Side-chain substitutions in a nanobody modelled against a Thermus AfsR/SARP family regulator

An arginine on a helix of the target marked the binding site, within reach of the nanobody's framework and two of its binding loops at once. The target was an AfsR/SARP family transcriptional regulator from Thermus, possibly a single domain of it. All structures, and all gains and losses in binding, were computed rather than measured.

Target sequence: MPGIVEREGEYYRLRLPEDRFLDFERFEALMRKADLEEGLAAFKTLRQALELYKGPLFGDDPYGEWAEAERAYLQERALSGLLRLGELAEALGYQEVAKEAYARALKLEPFLEEAQRRLSFLKG

Starting nanobody (VHH) sequence: QVQLQESGGGLVQAGSSLRLACAATGSFFRIYPMGWYRQAPGKQRGMVAIIVGDGYAVYADSVKGRFTISRDNAKNTVYLQMNSLKPEDTATYYCHALAQVDVGGKVVLGEYWGQGTQVTVSS

Here is the predicted structure of the unmutated complex.
Amino acid sequence: MPGIVEREGEYYRLRLPEDRFLDFERFEALMRKADLEEGLAAFKTLRQALELYKGPLFGDDPYGEWAEAERAYLQERALSGLLRLGELAEALGYQEVAKEAYARALKLEPFLEEAQRRLSFLKG
Amino acid sequence: QVQLQESGGGLVQAGSSLRLACAATGSFFRIYPMGWYRQAPGKQRGMVAIIVGDGYAVYADSVKGRFTISRDNAKNTVYLQMNSLKPEDTATYYCHALAQVDVGGKVVLGEYWGQGTQVTVSS
Repeated sequence: MPGIVEREGEYYRLRLPEDRFLDFERFEALMRKADLEEGLAAFKTLRQALELYKGPLFGDDPYGEWAEAERAYLQERALSGLLRLGELAEALGYQEVAKEAYARALKLEPFLEEAQRRLSFLKG
Repeated sequence: QVQLQESGGGLVQAGSSLRLACAATGSFFRIYPMGWYRQAPGKQRGMVAIIVGDGYAVYADSVKGRFTISRDNAKNTVYLQMNSLKPEDTATYYCHALAQVDVGGKVVLGEYWGQGTQVTVSS
């Protein structure tokens, strides 16, 4: 059902067109596949999924509260996925991919201790 | 809220085909990915196939090439065509959907499961 965007002491309710969530849907499907995989297969699927995640959903839209559940869900999935991608990349010997994965995680959550520690170790 | 109704399960011989269907009904703003999972006795529930609104699909490696997921967005119905069935495909098959819904005036992201349909493949 479409909604009207209301502001300034009114509630804003926006029903997004389905095509705005296509990357969200594809990301979620790939992440669910990766959850069942290990090793190189998981590494490949996670890389594919995380290329679809470009940052917080509607990060530059100041009125995106109506998608907060999706944004929070996506960010948690992406952070967990980036940590796992980093660990898989390390185990497979792909040190630059691991550094990038942890750096991306820190861009989303600067105080994520595990990513800080892993990235520091890889740079040292 | 969303209700998922599965149909199409049964007892078949190895090598046979079955087609499962799952219709989503109820109150929702949109249905995101829909998919099929399965659980055999003593095992964890595992993903079989997931399809998104534009037809993009992912499959578990064990069913790739034998199973095909499809979606009719107008009916909010997902189908699983299962060909070349093997005894190891024996399981309860569950429909799953991720949906944007209204709960008490708040827009939330909900996960919904069907009650399951039994597929039994005999040698």

Numbering ran sequentially along each chain, with no antibody scheme, and residues belong to the nanobody unless marked as the target's. The arginine, target R32, initially met framework Y37, I50 of CDR2 and E111 of CDR3. Each mutant was built from and compared with the best design so far, the incumbent.

The combination Y32F, V52I and D54E amounted to a large downgrade in predicted binding. In CDR1, Y32 had rested on target F21, F24, E25 and E70, hydrogen-bonding to the last, and phenylalanine lacked its hydroxyl. In CDR2, V52 had touched target E25 and R26, while D54 lay against target L22 and formed a salt bridge with target R26. Both grew by one carbon, which may have disturbed a close fit. The mutant could not be placed reliably, so its own contacts were unknown.

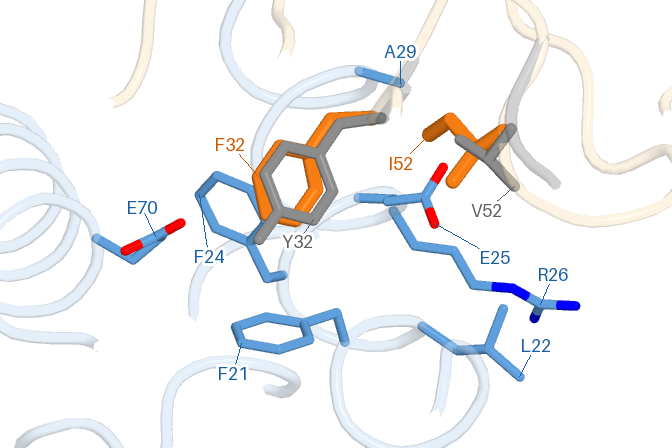
Y32F and V52I overlaid on the incumbent's pose near target F21, F24, E25, R26 and E70, with old side chains gray, new ones orange and target residues blue. Here and below, any dashes link polar atoms that lie close in one sampled model; some don't hold up in repeat predictions, and the text doesn't count them.

For R30T, Y32W and Y56Q, the predicted call was greatly reduced binding. R30 of CDR1 had lain against target F21, and Y56 of CDR2 had covered target R26 while hydrogen-bonding to target Q48. Threonine shortened the first side chain, glutamine removed a ring that could stack on arginine, and tryptophan replaced the phenol at position 32 with a bulkier indole. No dependable pose emerged to separate these effects.

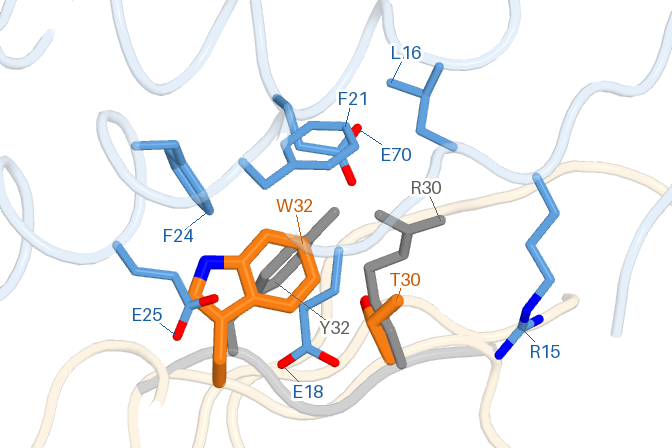
Y32W and R30T overlaid on the incumbent's pose near target E18, F21, F24 and E70.

All told, the F28L, F29A and D54N mutant bound far more weakly in the model, with no settled position. In CDR1, F28 had made no consistent contact, and F29 had leaned on target R13. Asparagine kept roughly the shape of D54 without its charge, so a lost salt bridge to target R26 was a plausible cause, though not an isolated one.

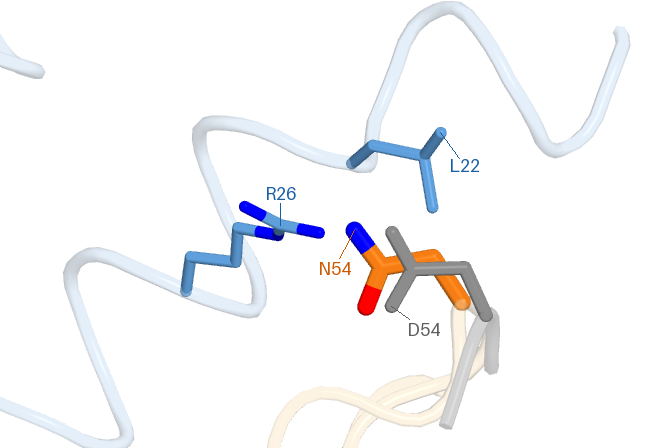
D54N overlaid on the incumbent's pose beside target L22 and R26.

With Y32R, V52N and E111H, modelled binding dropped steeply. The substitutions removed the ring beside target F21 and F24, made the small hydrophobic contact at position 52 polar, and took away the acid that had paired with target R32. Arginine might in principle have suited target E25 or E70, but no credible complex showed such a pairing.

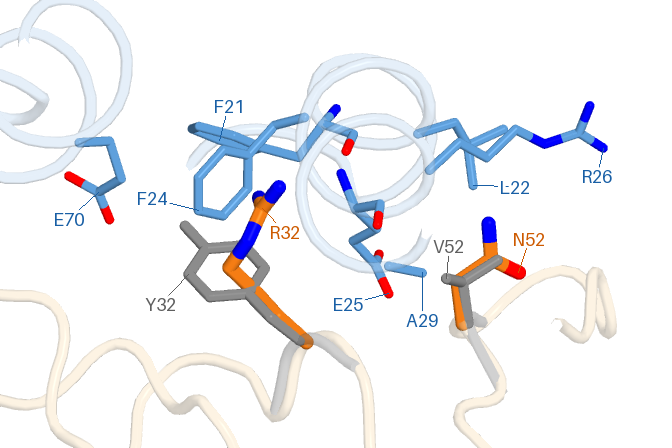
Y32R and V52N overlaid on the incumbent's pose near target F21, F24, E25, R26 and E70.

The D54F, L98D and V107W mutant was predicted to bind much less avidly than the incumbent, and its placement was uncertain. L98 of CDR3 had packed against target F24 and E28, where aspartate would face an aromatic ring and a like charge. Phenylalanine could not form the salt bridge of D54. V107, also in CDR3, had only grazed target W66 and A69, leaving the effect of tryptophan hard to judge.

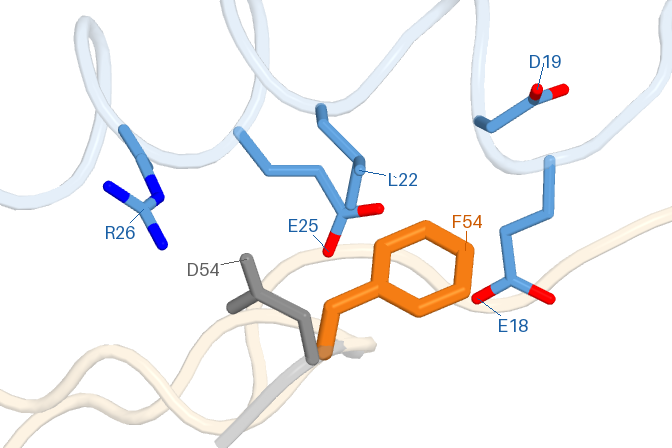
D54F overlaid on the incumbent's pose near target E18, L22, E25 and R26.

Together, V52Q, Y56A and L109R were a severe computed setback for binding. L109 of CDR3 had sat among target F24, E70 and Y73, a largely aromatic patch that suited leucine and may have accommodated a long, charged side chain poorly. Alanine removed both the ring and the hydroxyl of Y56, and glutamine added length and polarity at position 52. The resulting pose was too uncertain to interpret.

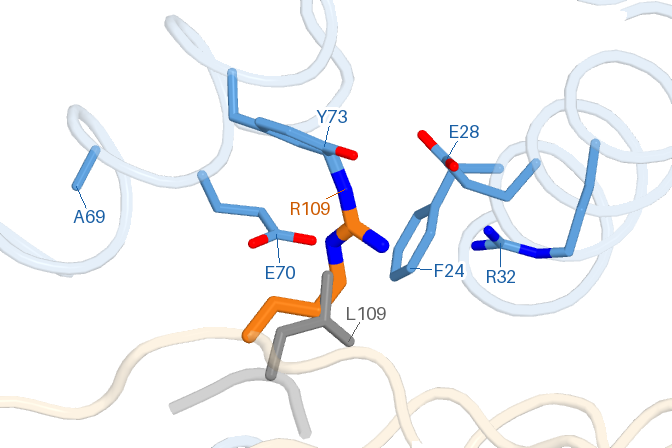
L109R with target F24, E70 and Y73.

The prediction for F29Y, Y32P and D54I was a sharp reduction in binding, without a trustworthy pose. F29Y merely added a hydroxyl near target R13. Proline, however, removed the aromatic contacts of Y32 and constrained the CDR1 backbone, while isoleucine left target R26 without its acidic partner. Either could have accounted for the loss.

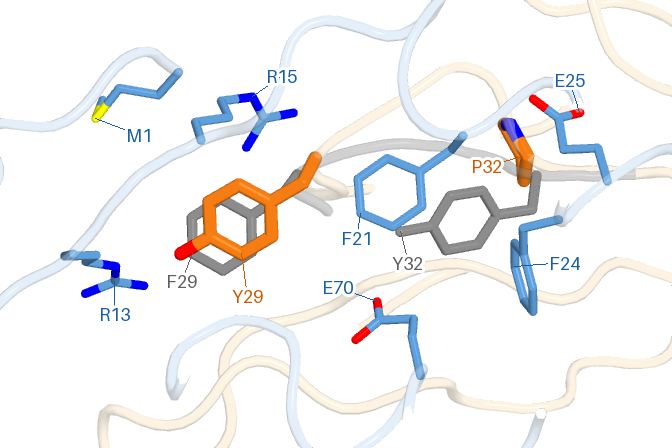
Y32P and F29Y overlaid on the incumbent's pose near target R13, F21, F24 and E70.

Overall, V58D, Y59L and D102Q gave weaker predicted binding. V58 of CDR2 had packed on target A29, L30 and K33, and aspartate exchanged this for a salt bridge to the lysine. Its neighbour at position 59 lost a faint contact with the same lysine, and position 102 of CDR3 had no stable contact before or after. V52 left target R26, and Y56 lost its hydrogen bond to target Q48. L98 did reach target Y73, and D61 moved away from the like-charged target E37, but these gains and the new ion pair apparently did not repay the lost contacts.

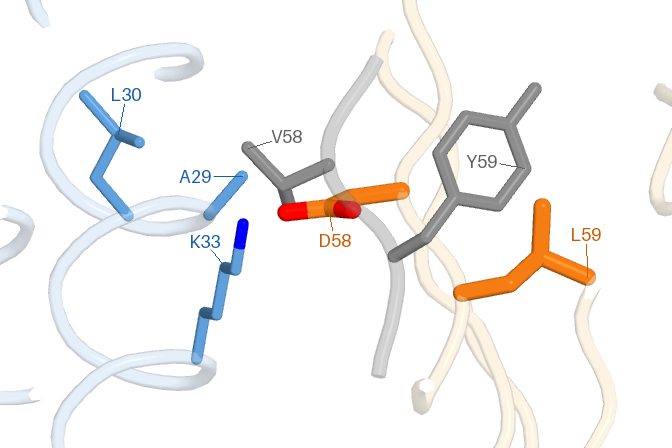
V58D and Y59L beside target A29, L30 and K33.

When D54W, V58L and V107W were tried, binding fell heavily according to the model. All three added bulk. Leucine kept position 58 hydrophobic but may have fitted less well against target A29 and L30, and tryptophan at position 54 offered target R26 a ring in place of a charge. With no reliable placement, crowding and charge loss could not be distinguished.

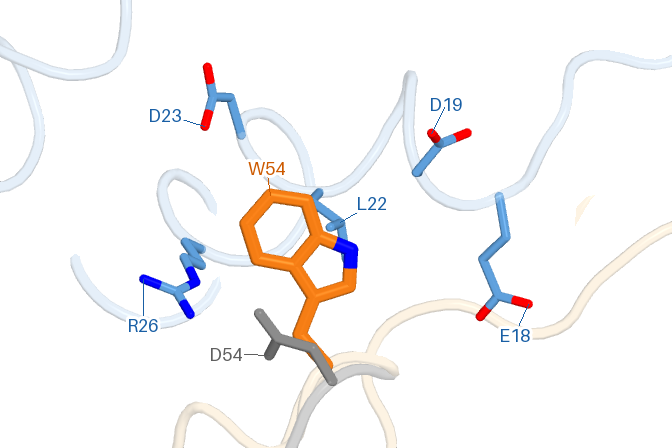
D54W overlaid on the incumbent's pose near target D19, L22, D23 and R26.

The D54S, V58L and L109F mutant was expected to bind far less tightly than the incumbent. Serine was small, so bulk at position 54 could not explain this result, whereas the missing charge again could. Phenylalanine seemed chemically compatible with target F24 and Y73, but the model found no convincing complex in which to assess it.

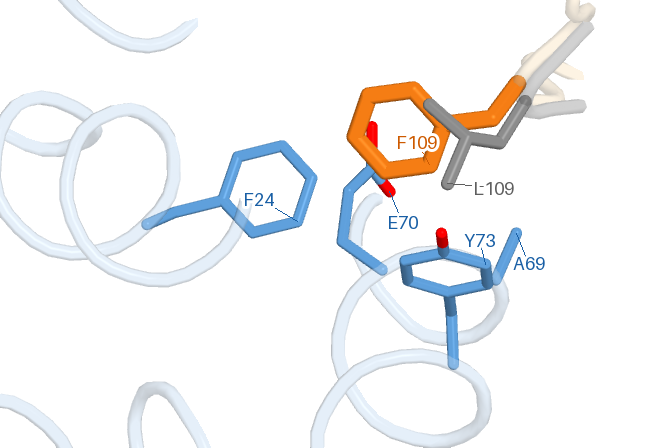
L109F overlaid on the incumbent's pose among target F24, A69, E70 and Y73.

G53D, Y56K and L109K represented a major downgrade in modelled binding, and the pose was unresolved. The backbone of G53 in CDR2 had hydrogen-bonded to target E25, so aspartate would bring acid close to acid. Lysine at position 56 would likewise bring a positive charge toward target R26, and at position 109 it replaced a hydrophobic contact with a charged one.

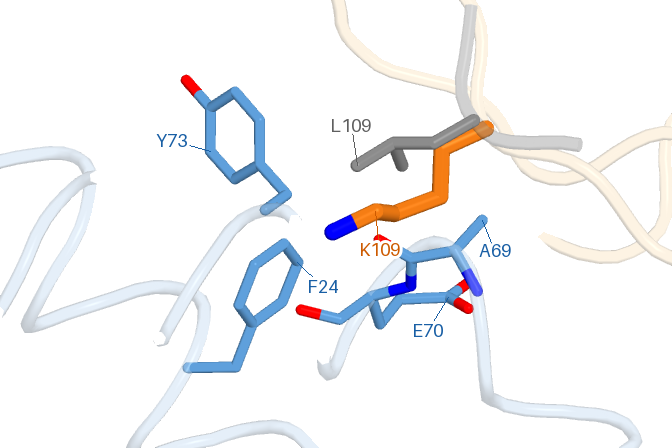
L109K overlaid on the incumbent's pose among target F24, A69, E70 and Y73.

For G53A, D54S and Y56N, the computed verdict was much poorer binding, again without a usable pose. Both CDR2 side chains that had held target R26 by charge or by ring were replaced with small, neutral polar ones. Even the methyl group of alanine may have hindered the close backbone approach to target E25.

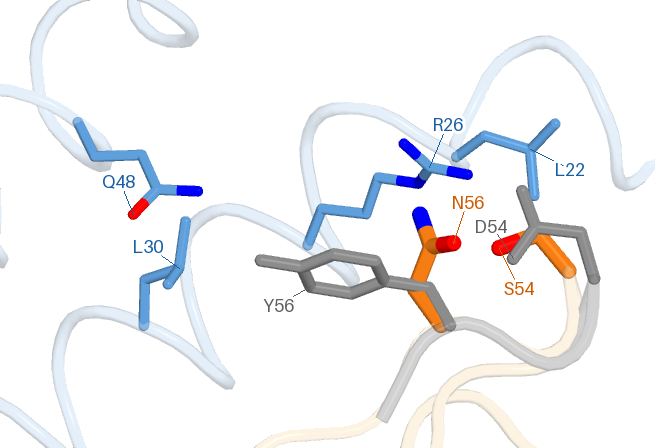
Y56N and D54S overlaid on the incumbent's pose near target L22, R26, L30 and Q48.

Taken as a whole, Y32F, P33L and E111Q weakened predicted binding greatly. P33 of CDR1 had touched target E25 and E28, and leucine made that position larger and freed its backbone. The other two substitutions kept their shapes but removed the hydroxyl that bonded to target E70 and the charge that paired with target R32. No secure placement was obtained, and the starting design remained the incumbent.

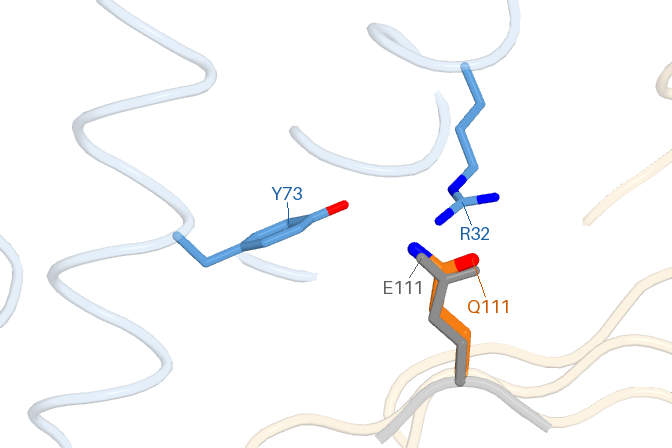
E111Q overlaid on the incumbent's pose near target R32 and Y73.

With F29G, P33L and D102R, predicted binding rose, and this mutant became the incumbent. L33 kept the proline's contacts and extended to target A29 and R32. R102 packed against target E10 and Y11 and formed a salt bridge with the glutamate, while G29 gave up target R13 and only brushed target Y11. H96 of CDR3 replaced Y37 as a hydrogen-bond partner of target R32, and Q100 bonded to the backbone of target Y12. M47 lost target L36, and V52 lost target R26. Broader packing and the new ion pair could each have helped. The result also suggested that Y32F or E111Q, more than P33L, had harmed the preceding mutant.

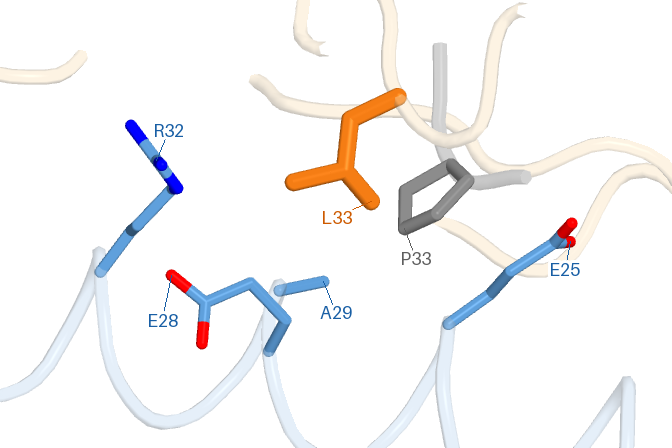
P33L against target E25, E28, A29 and R32.

The V52I, D54R and L109M mutant was predicted to bind far less avidly than the new incumbent, and it could not be positioned with confidence. Arginine reversed the charge facing target R26, probably turning attraction into repulsion. The other substitutions were milder and stayed hydrophobic, at positions where V52 had by then touched only target E25 and L109 only target Y73.

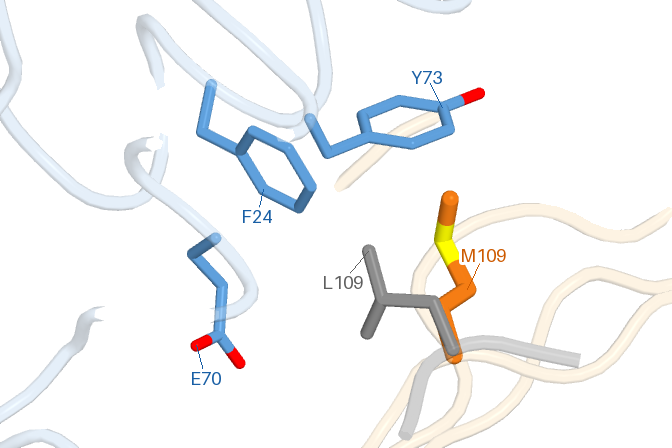
L109M overlaid on the incumbent's pose near target F24, E70 and Y73.

L33F, Y59F and V108H amounted to an upgrade in predicted binding and were carried forward. F33 lost target E25 but lay on target E28, A29 and R32, where a flat ring could suit the arginine. V108 of CDR3 had lacked a stable contact, whereas H108 packed on target A67 and E70 and hydrogen-bonded to the latter. F59 kept a backbone hydrogen bond to target K33, which needed no hydroxyl. V52 regained target R26, Y56 its bond to target Q48, and L109 target F24. R102 left target E10 and Y11, pairing instead with target E65, and Q100 lost its bond to target Y12. No single substitution could be credited.

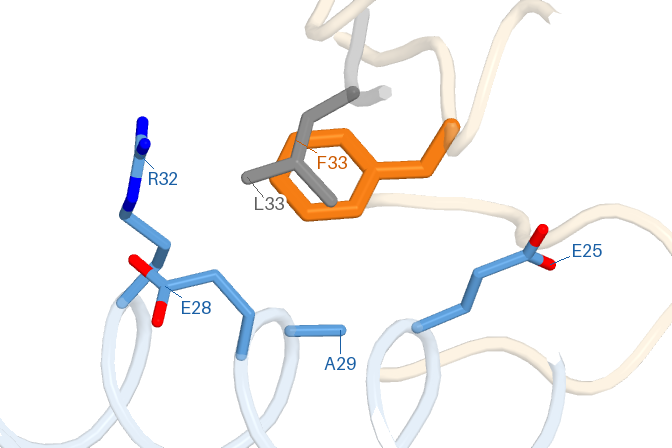
L33F against target E25, E28, A29 and R32.

This mutant was the best design overall, carrying F29G, P33F, Y59F, D102R and V108H relative to the start. Its predicted binding was far better than that of the starting nanobody, although confidence in its interface was only moderate.

Final sequence: QVQLQESGGGLVQAGSSLRLACAATGSFGRIYFMGWYRQAPGKQRGMVAIIVGDGYAVFADSVKGRFTISRDNAKNTVYLQMNSLKPEDTATYYCHALAQVRVGGKVHLGEYWGQGTQVTVSS

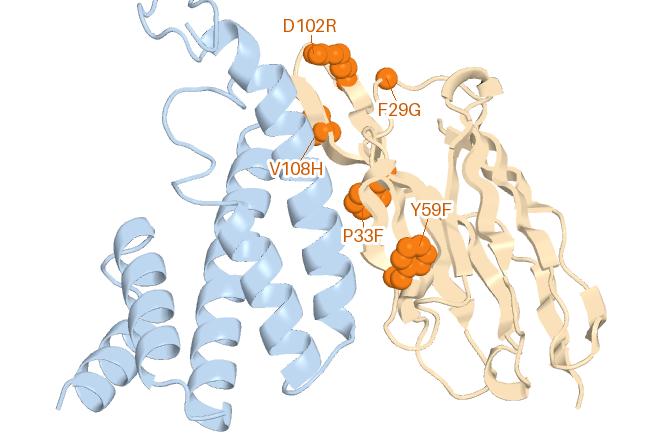
The whole final complex, with the target pale blue, the nanobody pale orange and side chains that differ from the start as orange spheres.

Because substitutions always came in groups, the preferences at individual positions were inferences. The predictions favored holding target R26 between a short acid, D54, and an aromatic ring, Y56, with compact V52 and G53 alongside. At target R32 they favored the acid E111 and a larger hydrophobic residue at position 33. Y32 and the leucines L98 and L109 covered target F24, and V58 suited target A29 and L30. Hydrogen-bonding and basic side chains at positions 108 and 102 complemented target E70 and E65, while the ring at position 29 was dispensable. The predictions disfavored removing or lengthening the acid at position 54, neutralizing E111, replacing either tyrosine at 32 and 56, enlarging positions 52 and 53, and putting charges at 58, 98 or 109 in place of hydrophobic packing.